Scientist: Our target is an unclassified Brachyspira protein, or possibly one domain of it. The site is largely helical, with aromatic side chains among charged ones, and the binder is an antibody Fv.

Target: MFKICTSKTVFKSIKQLHNYLILQNKDVLIKILSDLYKLDETKNIKKYSTEELINFILDYFKNDYDL

Starting binder: VH: EVQLVESGGGLVQPGGSLRLSCAASGFTFSNSQMNWVRQAPGKGLEWVGEIRVEWLDYTTHYAESVKGRFTISRDDSKNSLYLQMNSLKTEDTAVYYCAREPPAIEFSEDGRPRPYPWGQGTTVTVSS VL: DIVMTQTPLSLSVTPGQPASISCKSSQSLEPEYGGARLNWVLQKPGQSPQRLIYEVSNRDSGVPDRFSGSGSGTDFTLKISRVEAEDVGVYYCMQSKGVWTFGQGTKLEIK

The two are predicted to dock like this:
């Protein structure tokens, strides 16, 4: 289980997280990535598509349970 | 299991160079940001620097004490992290550890926490 | 850089008694997304550092439940409900919201 949106939203699976992310606009996805990856600036990641941003978020968490 | 193994430490004269390696296993290395931390004899822990993942262009950041002298790199195909140390000073004498960037929240479908071990460290001694 | 201030720097405890270590950060460790980026690390004598607690209160694998973490924002606490001999070592708080910074460490001894 993990929390994403200001400690209010809890997801129990990668599938549940993915279903949440596909409903979010690009600005929200960028803010999530900025917090997870500790980005100083976010303008250089605006070049990525929504699908790419979602995958970077999912990859962050896949590292912790794919074994 | 998650493992980090540092190597390449040794004795070197001031002004010399040394390259440390960190071999990673048991996790998807290419998705992890990585850090170097050192500990001088009898002292606390000191962050040395970090390297980001590929989609962040492998961006690096360094502690002021090592900036311009140390370079962090990684080879994702070999699950390896490196620290190139140039222009070494006696104050660089320390045990050097590599460490995986901890996630904001650990995710586990079975509810079990995943270990984030530090390596055993490799000793660098800079002395005349 | 985020400055981490740890108190006390030294702690001498009778076995079976509780212990408490405070950690304050110069900035909030709360991101908008995810949990607070506060970790506790223990270095036992002659050993490598090992993570005890991540995201304020989550125990790492193999860490006994007598260890508990709490806090939010800039104020965090590590508690040991009943200190045992194997708990001796130096405890560091460490923030990972920015570039990593560590507290000065708290040396725990048994008296």
């Amino acid at each position: 289980m993990f929390k994403i949106c200001t400690s209010k939203t809890v997801f129990k699976s990668i599938k549940q997280l993915h279903n949440y992310l596909i409903l979010q606009n690009k600005d929200v996805l960028i803010k999530i990535l900025s917090d997870l990856y500790k980005l100083d600036e976010t303008k250089n990641i605006k070049k990525y598509s929504t699908e790419e941003l979602i995958n970077f978020i999912l990859d962050y968490f896949k590292n912790d349970y794919d074994l | 299991e998650v493992q980090l193994v540092e190597s390449g430490g040794g004795l070197v004269q001031p002004g010399g160079s040394l390259r440390l390696s960190c071999a990673a296993s048991g996790f998807t290395f290419s998705n992890s940001q990585m850090n170097w931390v050192r500990q001088a004899p009898g002292k606390g822990l000191e962050w040395v620097g970090e390297i980001r993942v590929e989609w962040l262009d492998y961006t690096t950041h360094y502690a002021e004490s090592v900036k311009g002298r140390f370079t962090i790199s990684r080879d994702d195909s070999k699950n390896s992290l490196y620290l190139q140390m140039n222009s070494l000073k006696t104050e660089d004498t320390a045990v050097y550890y590599c460490a995986r960037e901890p996630p904001a929240i650990e995710f586990s479908e079975d509810g079990r926490p995943r270990p984030y071990p530090w390596g055993q460290g490799t000793t660098v001694t800079v002395s005349s | 850089d985020i400055v981490m201030t740890q108190t006390p720097l030294s702690l001498s405890v009778t076995p079976g008694q509780p212990a408490s270590i405070s950690c304050k950060s110069s900035q909030s460790l709360e991101p908008e997304y995810g949990g607070a980026r506060l970790n506790w690390v223990l270095q036992k004598p002659g050993q490598s550092p090992q993570r005890l607690i991540y995201e304020v209160s989550n125990r790492d694998s193999g860490v006994p439940d007598r260890f508990s973490g709490s806090g939010s924002g800039t104020d965090f606490t590590l508690k040991i409900s009943r200190v045992e001999a194997e708990d001796v070592g130096v405890y560091y708080c460490m923030q990972s919201k920015g570039v990593w910074t560590f507290g000065q460490g708290t040396k725990l001894e048994i008296k």

Colleague: Every structure and outcome here is computed, not measured. Numbering is sequential along each chain. Residues marked heavy or light are the binder's, and the rest are the target's. Each mutant builds on the running best and is judged against it, and only improvements carry forward.

Scientist: Heavy Arg52 hydrogen-bonds to the Tyr37 and Lys38 backbone, and light Lys97 grazes Lys38. With heavy p.Arg52Tyr + light p.Lys97Trp, should we expect improvement?

Colleague: No, expect no meaningful change. The tyrosine keeps the Lys38 bond and rests on Leu39, perhaps trading polar contact for packing. The tryptophan hardly reaches the target.

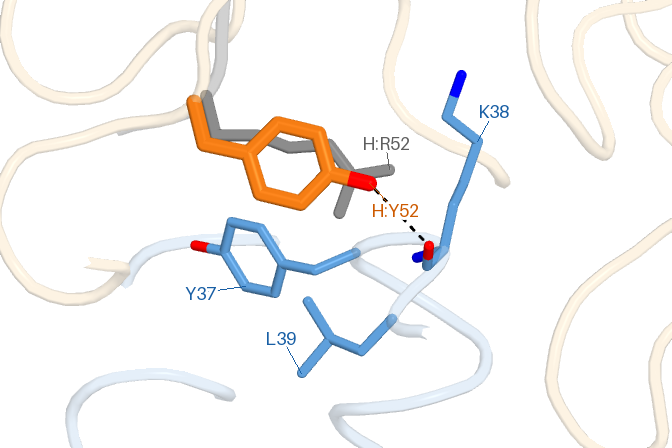
Heavy p.Arg52Tyr, old side chain gray and new orange, beside target Tyr37, Lys38 and Leu39 in blue. Here and below, any dashes link polar atoms that lie close in one sampled model; the text follows the consensus of the predictions, so the two can differ.

Scientist: Heavy Trp55 nestles among Leu33, Tyr37, Tyr48 and Phe56, and heavy Arg100 salt-bridges Asp64. Does heavy p.Trp55Leu + heavy p.Arg100Glu favour binding?

Colleague: The prediction strongly disfavours it, and no reliable pose emerges. Shrinking a hydrophobic anchor and placing an acid near Asp64 could each contribute.

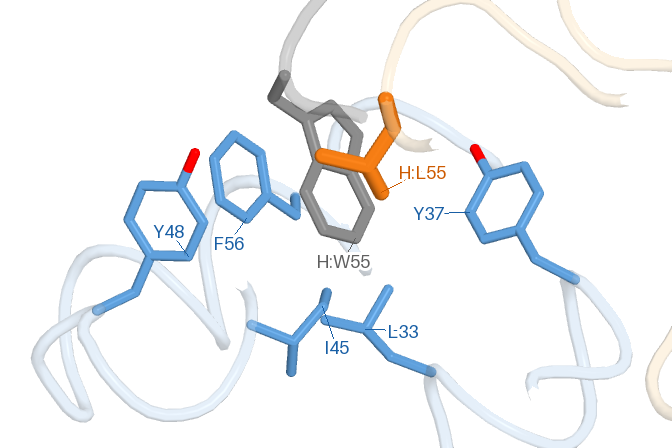
Heavy p.Trp55Leu with target Leu33, Tyr37, Tyr48 and Phe56.

Scientist: Besides that tryptophan's cluster, heavy Ile105 touches Phe2, and light Tyr33 lies against Ile4, Lys31, Ile32 and Asp35. How does affinity change with heavy p.Trp55Ile + heavy p.Ile105Gln + light p.Tyr33Ile?

Colleague: Predicted affinity falls. Heavy Ile55 keeps the tryptophan's partners and the glutamine bonds to the Lys3 backbone, but light Ile33 reaches only Cys5. Reduced aromatic packing is a plausible cause.

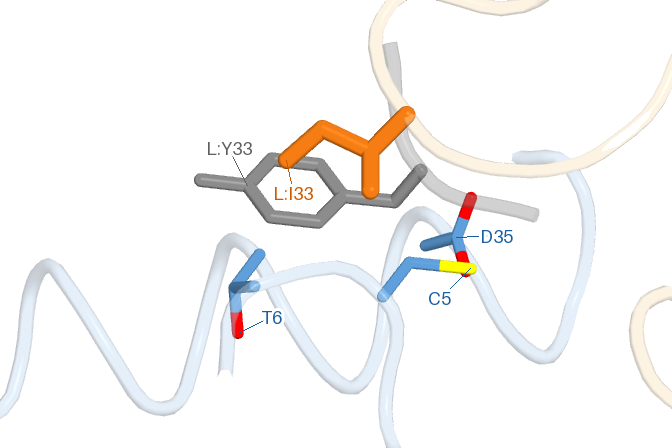
Light p.Tyr33Ile near target Cys5, Thr6 and Asp35, with the old binder overlaid on the new pose.

Scientist: In CDR-H3, heavy Glu106 just brushes Met1, and heavy Glu109 skims Lys12, Ser13 and Ile14. Up, down or flat for heavy p.Glu106Arg + heavy p.Glu109Pro?

Colleague: Up, as modelled, so both carry forward. The pose shifts: the proline meets Lys12 and Leu67, while the arginine only grazes Tyr65. Removing acids or stiffening the loop may help it settle.

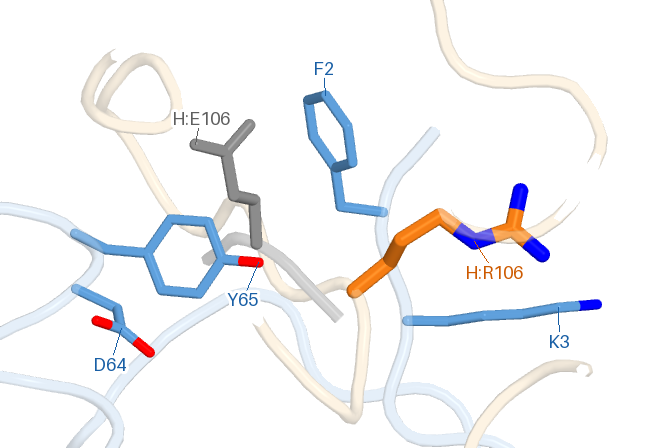
Heavy p.Glu106Arg with target Phe2, Lys3, Asp64 and Tyr65.

Scientist: Heavy Ile105 now contacts Leu36, Phe61 and Tyr65, with heavy Arg106 at the edge of Tyr65. What is the predicted consequence of heavy p.Ile105Val + heavy p.Arg106Ser?

Colleague: None. Valine sits against Phe2 and Phe61, and serine makes backbone bonds with Met1 and Phe2, possibly offsetting the contacts lost.

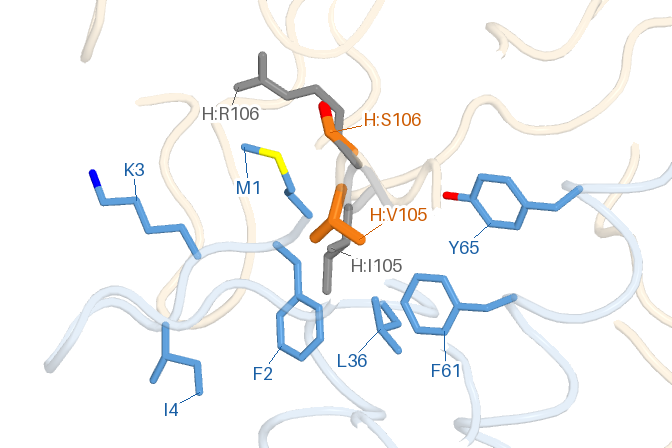
Heavy p.Ile105Val + heavy p.Arg106Ser with target Met1, Phe2, Leu36 and Phe61.

Scientist: Heavy Thr28 bonds to Asn63, heavy Arg52 still holds the Tyr37 and Lys38 backbone, and heavy Pro113 leans on Tyr65. Would heavy p.Thr28Tyr + heavy p.Arg52Tyr + heavy p.Pro113Phe be an upgrade?

Colleague: Yes, a predicted upgrade, and the new running best. Heavy Tyr28 spreads over Lys62, Asn63 and Asp66. Heavy Tyr52 keeps the backbone bonds and adds Leu39, while the phenylalanine finds no lasting partner. Broader packing by the tyrosine rings may explain the gain, though no replacement is isolated.

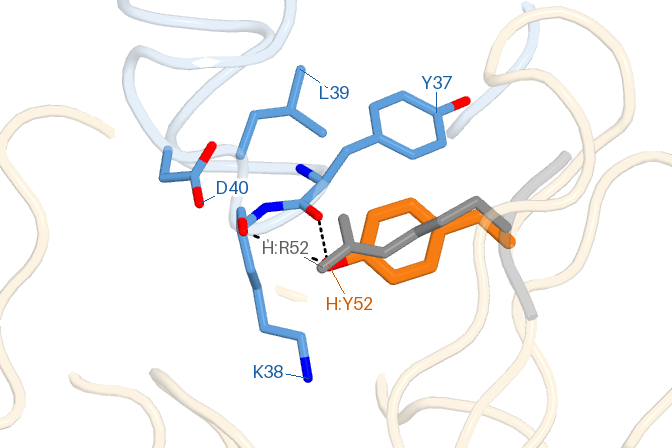
Heavy p.Arg52Tyr with target Tyr37, Lys38, Leu39 and Asp40.

Scientist: Heavy Arg100 now only brushes Asn63, and light Tyr33 retains its original partners. Should we expect improvement from heavy p.Arg100Ser + light p.Tyr33His?

Colleague: No, expect much the same. Serine makes no stable contact, while histidine lies against Cys5, Lys31 and Asp35. Its ring may cover enough of the tyrosine's surface.

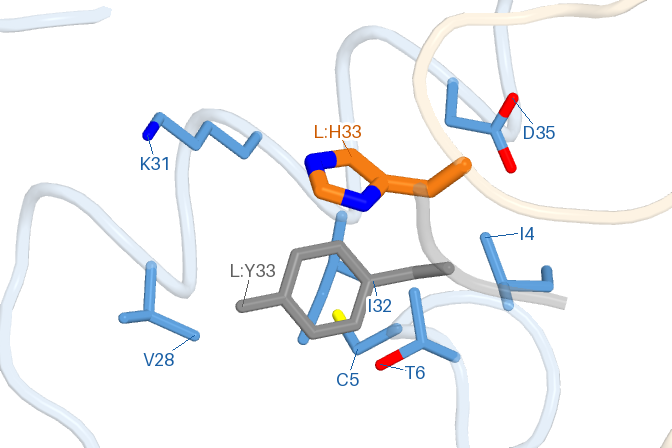
Light p.Tyr33His with target Cys5, Lys31, Ile32 and Asp35.

Scientist: Heavy Phe27 grazes Asn63, and light Gly35 has no regular partner. Does heavy p.Phe27Ser + light p.Gly35Ser favour binding or disfavour it?

Colleague: Neither, the prediction suggests. Neither serine engages the target, so both positions look peripheral in this pose.

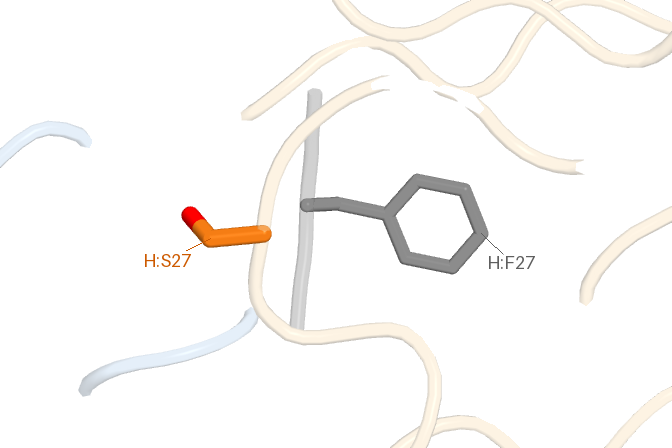
Heavy p.Phe27Ser, with the old binder overlaid on the new pose and no target residue close enough to draw.

Scientist: Heavy Gln33 rests on Tyr37, and light Gly34 scarcely reaches Cys5. What happens to affinity with heavy p.Gln33Ile + light p.Gly34Thr?

Colleague: Predicted affinity rises, and both join the running best. Isoleucine keeps the Tyr37 contact, heavy Val53 joins it there, and threonine packs against Asp35. A more hydrophobic setting probably suits the target's ring, though the threonine could matter as much.

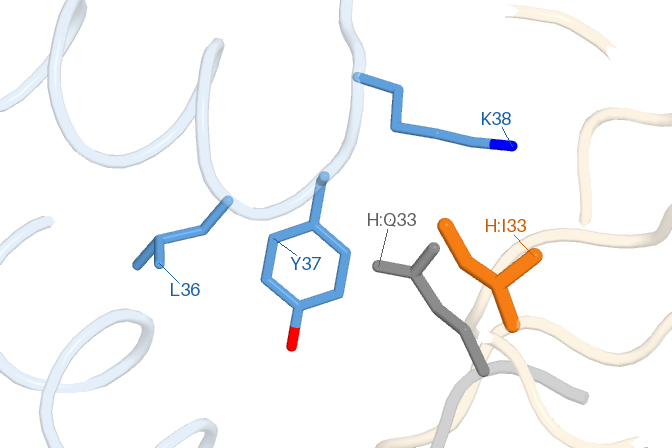
Heavy p.Gln33Ile with target Leu36, Tyr37 and Lys38.

Scientist: Heavy Pro109 now skims Asn63, as light Ser96 does Lys38. Up, down or flat for heavy p.Pro109Gly + light p.Ser96Tyr?

Colleague: Down, by prediction. Glycine grazes Met1 and tyrosine grazes Lys38, so the contacts explain little. A floppier CDR-H3 is one possibility.

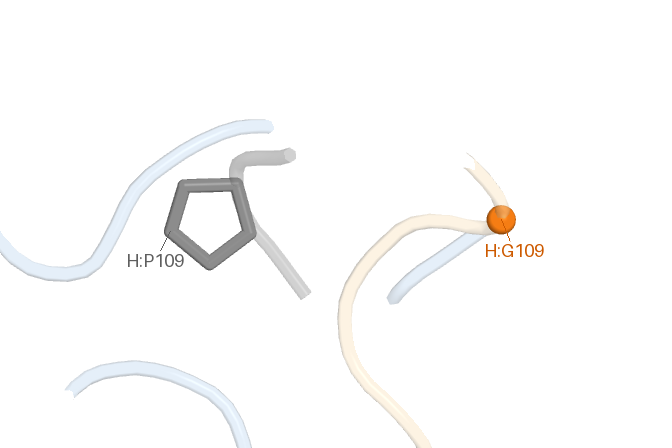
Heavy p.Pro109Gly, with the old binder overlaid on the new pose and no target residue within drawing range.

Scientist: Heavy Tyr28 covers Lys62, Asn63, Asp64 and Leu67. Light Tyr33 covers Val28, Lys31, Ile32 and Asp35, which light Thr34 also touches. A verdict on the predicted effect of heavy p.Tyr28Thr + light p.Tyr33Phe + light p.Thr34Gly?

Colleague: Decline. Phenylalanine preserves most ring contacts, but heavy Thr28 only hydrogen-bonds to Asn63, and glycine leaves Asp35. Packing lost through the reversions seems the likelier cause.

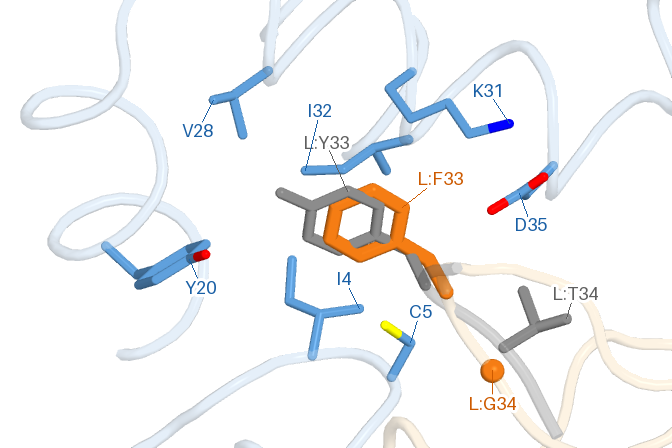
Light p.Tyr33Phe + light p.Thr34Gly with target Cys5, Lys31, Ile32 and Asp35.

Scientist: Heavy Phe113 now bonds through its backbone to Tyr65, and light Gly35 remains unengaged. Should heavy p.Phe113Met + light p.Gly35Ser improve the binder?

Colleague: No, expect a decline. Methionine lies against Tyr65 without that bond, and serine finds no partner. The same serine appeared in a neutral mutant, which tentatively points to the methionine.

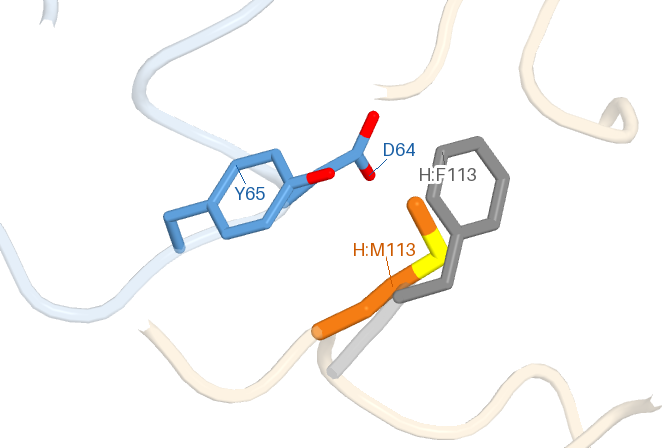
Heavy p.Phe113Met with target Asp64 and Tyr65.

Scientist: Heavy Leu56 touches Tyr37, Leu39 and Lys43, and the backbone of heavy Ala104 bonds to Tyr60. Does heavy p.Leu56Val + heavy p.Ala104Asp favour binding?

Colleague: It is predicted to disfavour it. The shorter valine reaches only Leu39. Aspartate keeps the bond but presses a charge against Leu36 and Tyr60, where shedding water may be costly.

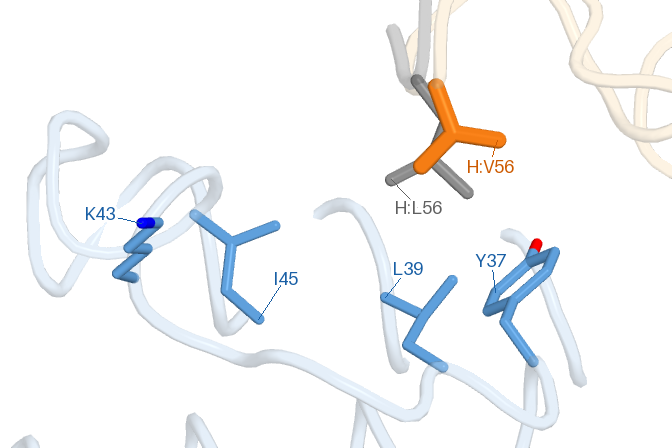
Heavy p.Leu56Val with target Tyr37, Leu39, Lys43 and Ile45.

Scientist: That leucine also makes a backbone bond to Lys43, while heavy Ser108 brushes Met1. How does affinity respond to heavy p.Leu56Pro + heavy p.Ser108Thr?

Colleague: Predicted affinity falls sharply. Proline touches Lys43 and Ile45, and threonine nothing consistently. Heavy Trp55 loses its bond to Tyr48 and heavy Asp57 its salt bridge to Lys43, suggesting that proline distorts CDR-H2.

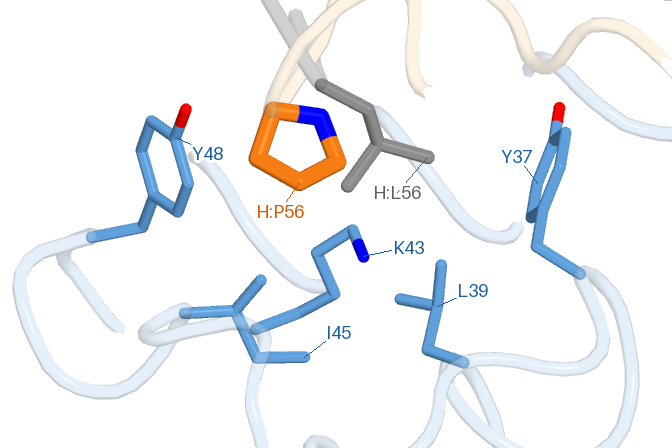
Heavy p.Leu56Pro with target Tyr37, Leu39, Lys43, Ile45 and Tyr48.

Scientist: Heavy Tyr28 lies around Asn63, light Tyr33 along the Asp35 helix, and light Ser96 just beside Lys38. Up, down or flat for heavy p.Tyr28Phe + light p.Tyr33Pro + light p.Ser96Arg?

Colleague: Down, as computed. Phenylalanine keeps Lys62 and Asn63, proline reaches only Cys5, and arginine's backbone bonds to Lys38, which loses its salt bridge to heavy Glu50. Both thinner packing and that lost pairing could contribute.

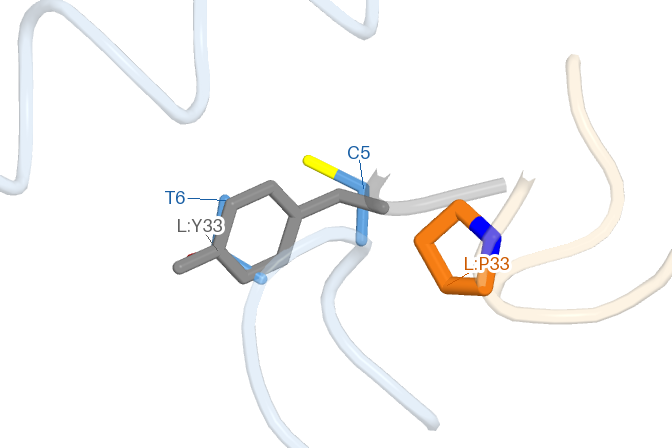
Light p.Tyr33Pro near target Cys5 and Thr6, with the old binder overlaid on the new pose.

Scientist: Heavy Glu50 pairs with Lys38, and heavy Ile105 contacts Lys3, Ile4 and Phe61. A verdict on the predicted effect of heavy p.Glu50Arg + heavy p.Ile105Val?

Colleague: Decline. Arginine puts a positive charge near Lys38, while valine meets Phe2 and Phe61 as it did in a neutral mutant. Repulsion replacing attraction is the likelier reason.

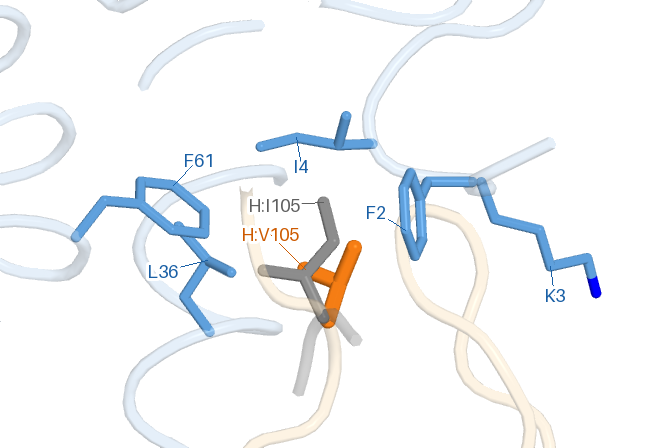
Heavy p.Ile105Val with target Phe2, Lys3, Ile4 and Phe61.

Scientist: Heavy Val53 touches Tyr37, light Tyr33 covers the Asp35 helix, and light Ser96 skims Lys38. Would heavy p.Val53Phe + light p.Tyr33Arg + light p.Ser96Ile be an upgrade?

Colleague: No, a large predicted downgrade. Phenylalanine stays on Tyr37, and isoleucine's backbone bonds to Lys38. Arginine salt-bridges Asp35 but abandons Val28, Lys31 and Ile32. The charge pair may not repay that packing, and added bulk elsewhere could also hurt.

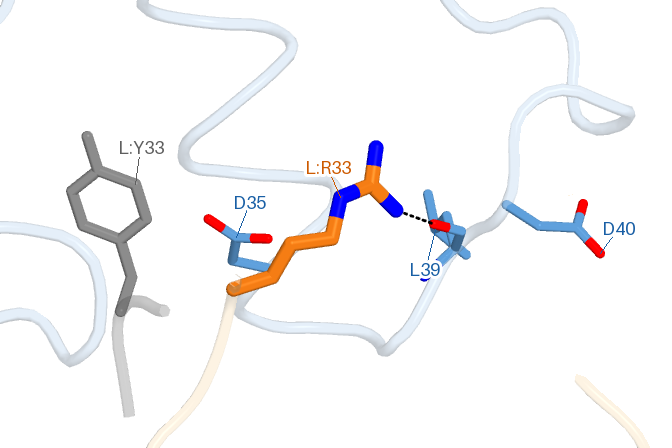
Light p.Tyr33Arg near target Asp35, Leu39 and Asp40, with the old binder overlaid on the new pose.

Scientist: Which design comes out best overall?

Colleague: The one carrying heavy p.Thr28Tyr + heavy p.Gln33Ile + heavy p.Arg52Tyr + heavy p.Glu106Arg + heavy p.Glu109Pro + heavy p.Pro113Phe + light p.Gly34Thr. It is predicted to be far better than the start, with a confidently modelled interface.

Its sequence: VH: EVQLVESGGGLVQPGGSLRLSCAASGFYFSNSIMNWVRQAPGKGLEWVGEIYVEWLDYTTHYAESVKGRFTISRDDSKNSLYLQMNSLKTEDTAVYYCAREPPAIRFSPDGRFRPYPWGQGTTVTVSS VL: DIVMTQTPLSLSVTPGQPASISCKSSQSLEPEYTGARLNWVLQKPGQSPQRLIYEVSNRDSGVPDRFSGSGSGTDFTLKISRVEAEDVGVYYCMQSKGVWTFGQGTKLEIK

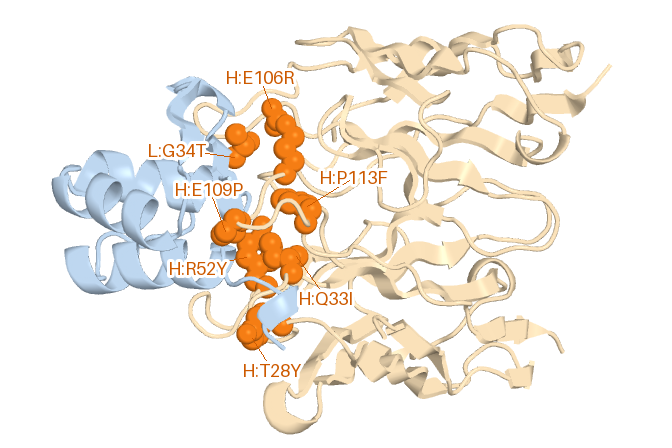
The final complex, target pale blue and binder pale orange, with side chains that differ from the start as orange spheres.

Scientist: So what does this target want from a binder?

Colleague: The predictions favour hydrophobic side chains around Tyr37, here heavy Ile33, Val53, Trp55 and Leu56, with heavy Tyr52 bonding to the adjoining backbone. They favour acids facing the lysines: heavy Glu50 and Glu101 at target Lys38, and heavy Asp57 at target Lys43. On the flanks, they favour heavy Tyr28 near Asn63, and a flat ring at light position 33 beside light Thr34 on the Asp35 helix. In CDR-H3, heavy Ile105 supplies nonpolar packing against Phe61.

Because the replacements came in groups, individual roles remain inferences. Still, the predictions argue against shrinking heavy Trp55 or Leu56, proline at heavy 56, an acid at heavy 104, positive charge beside Lys38, and giving up the aromatic ring at light 33.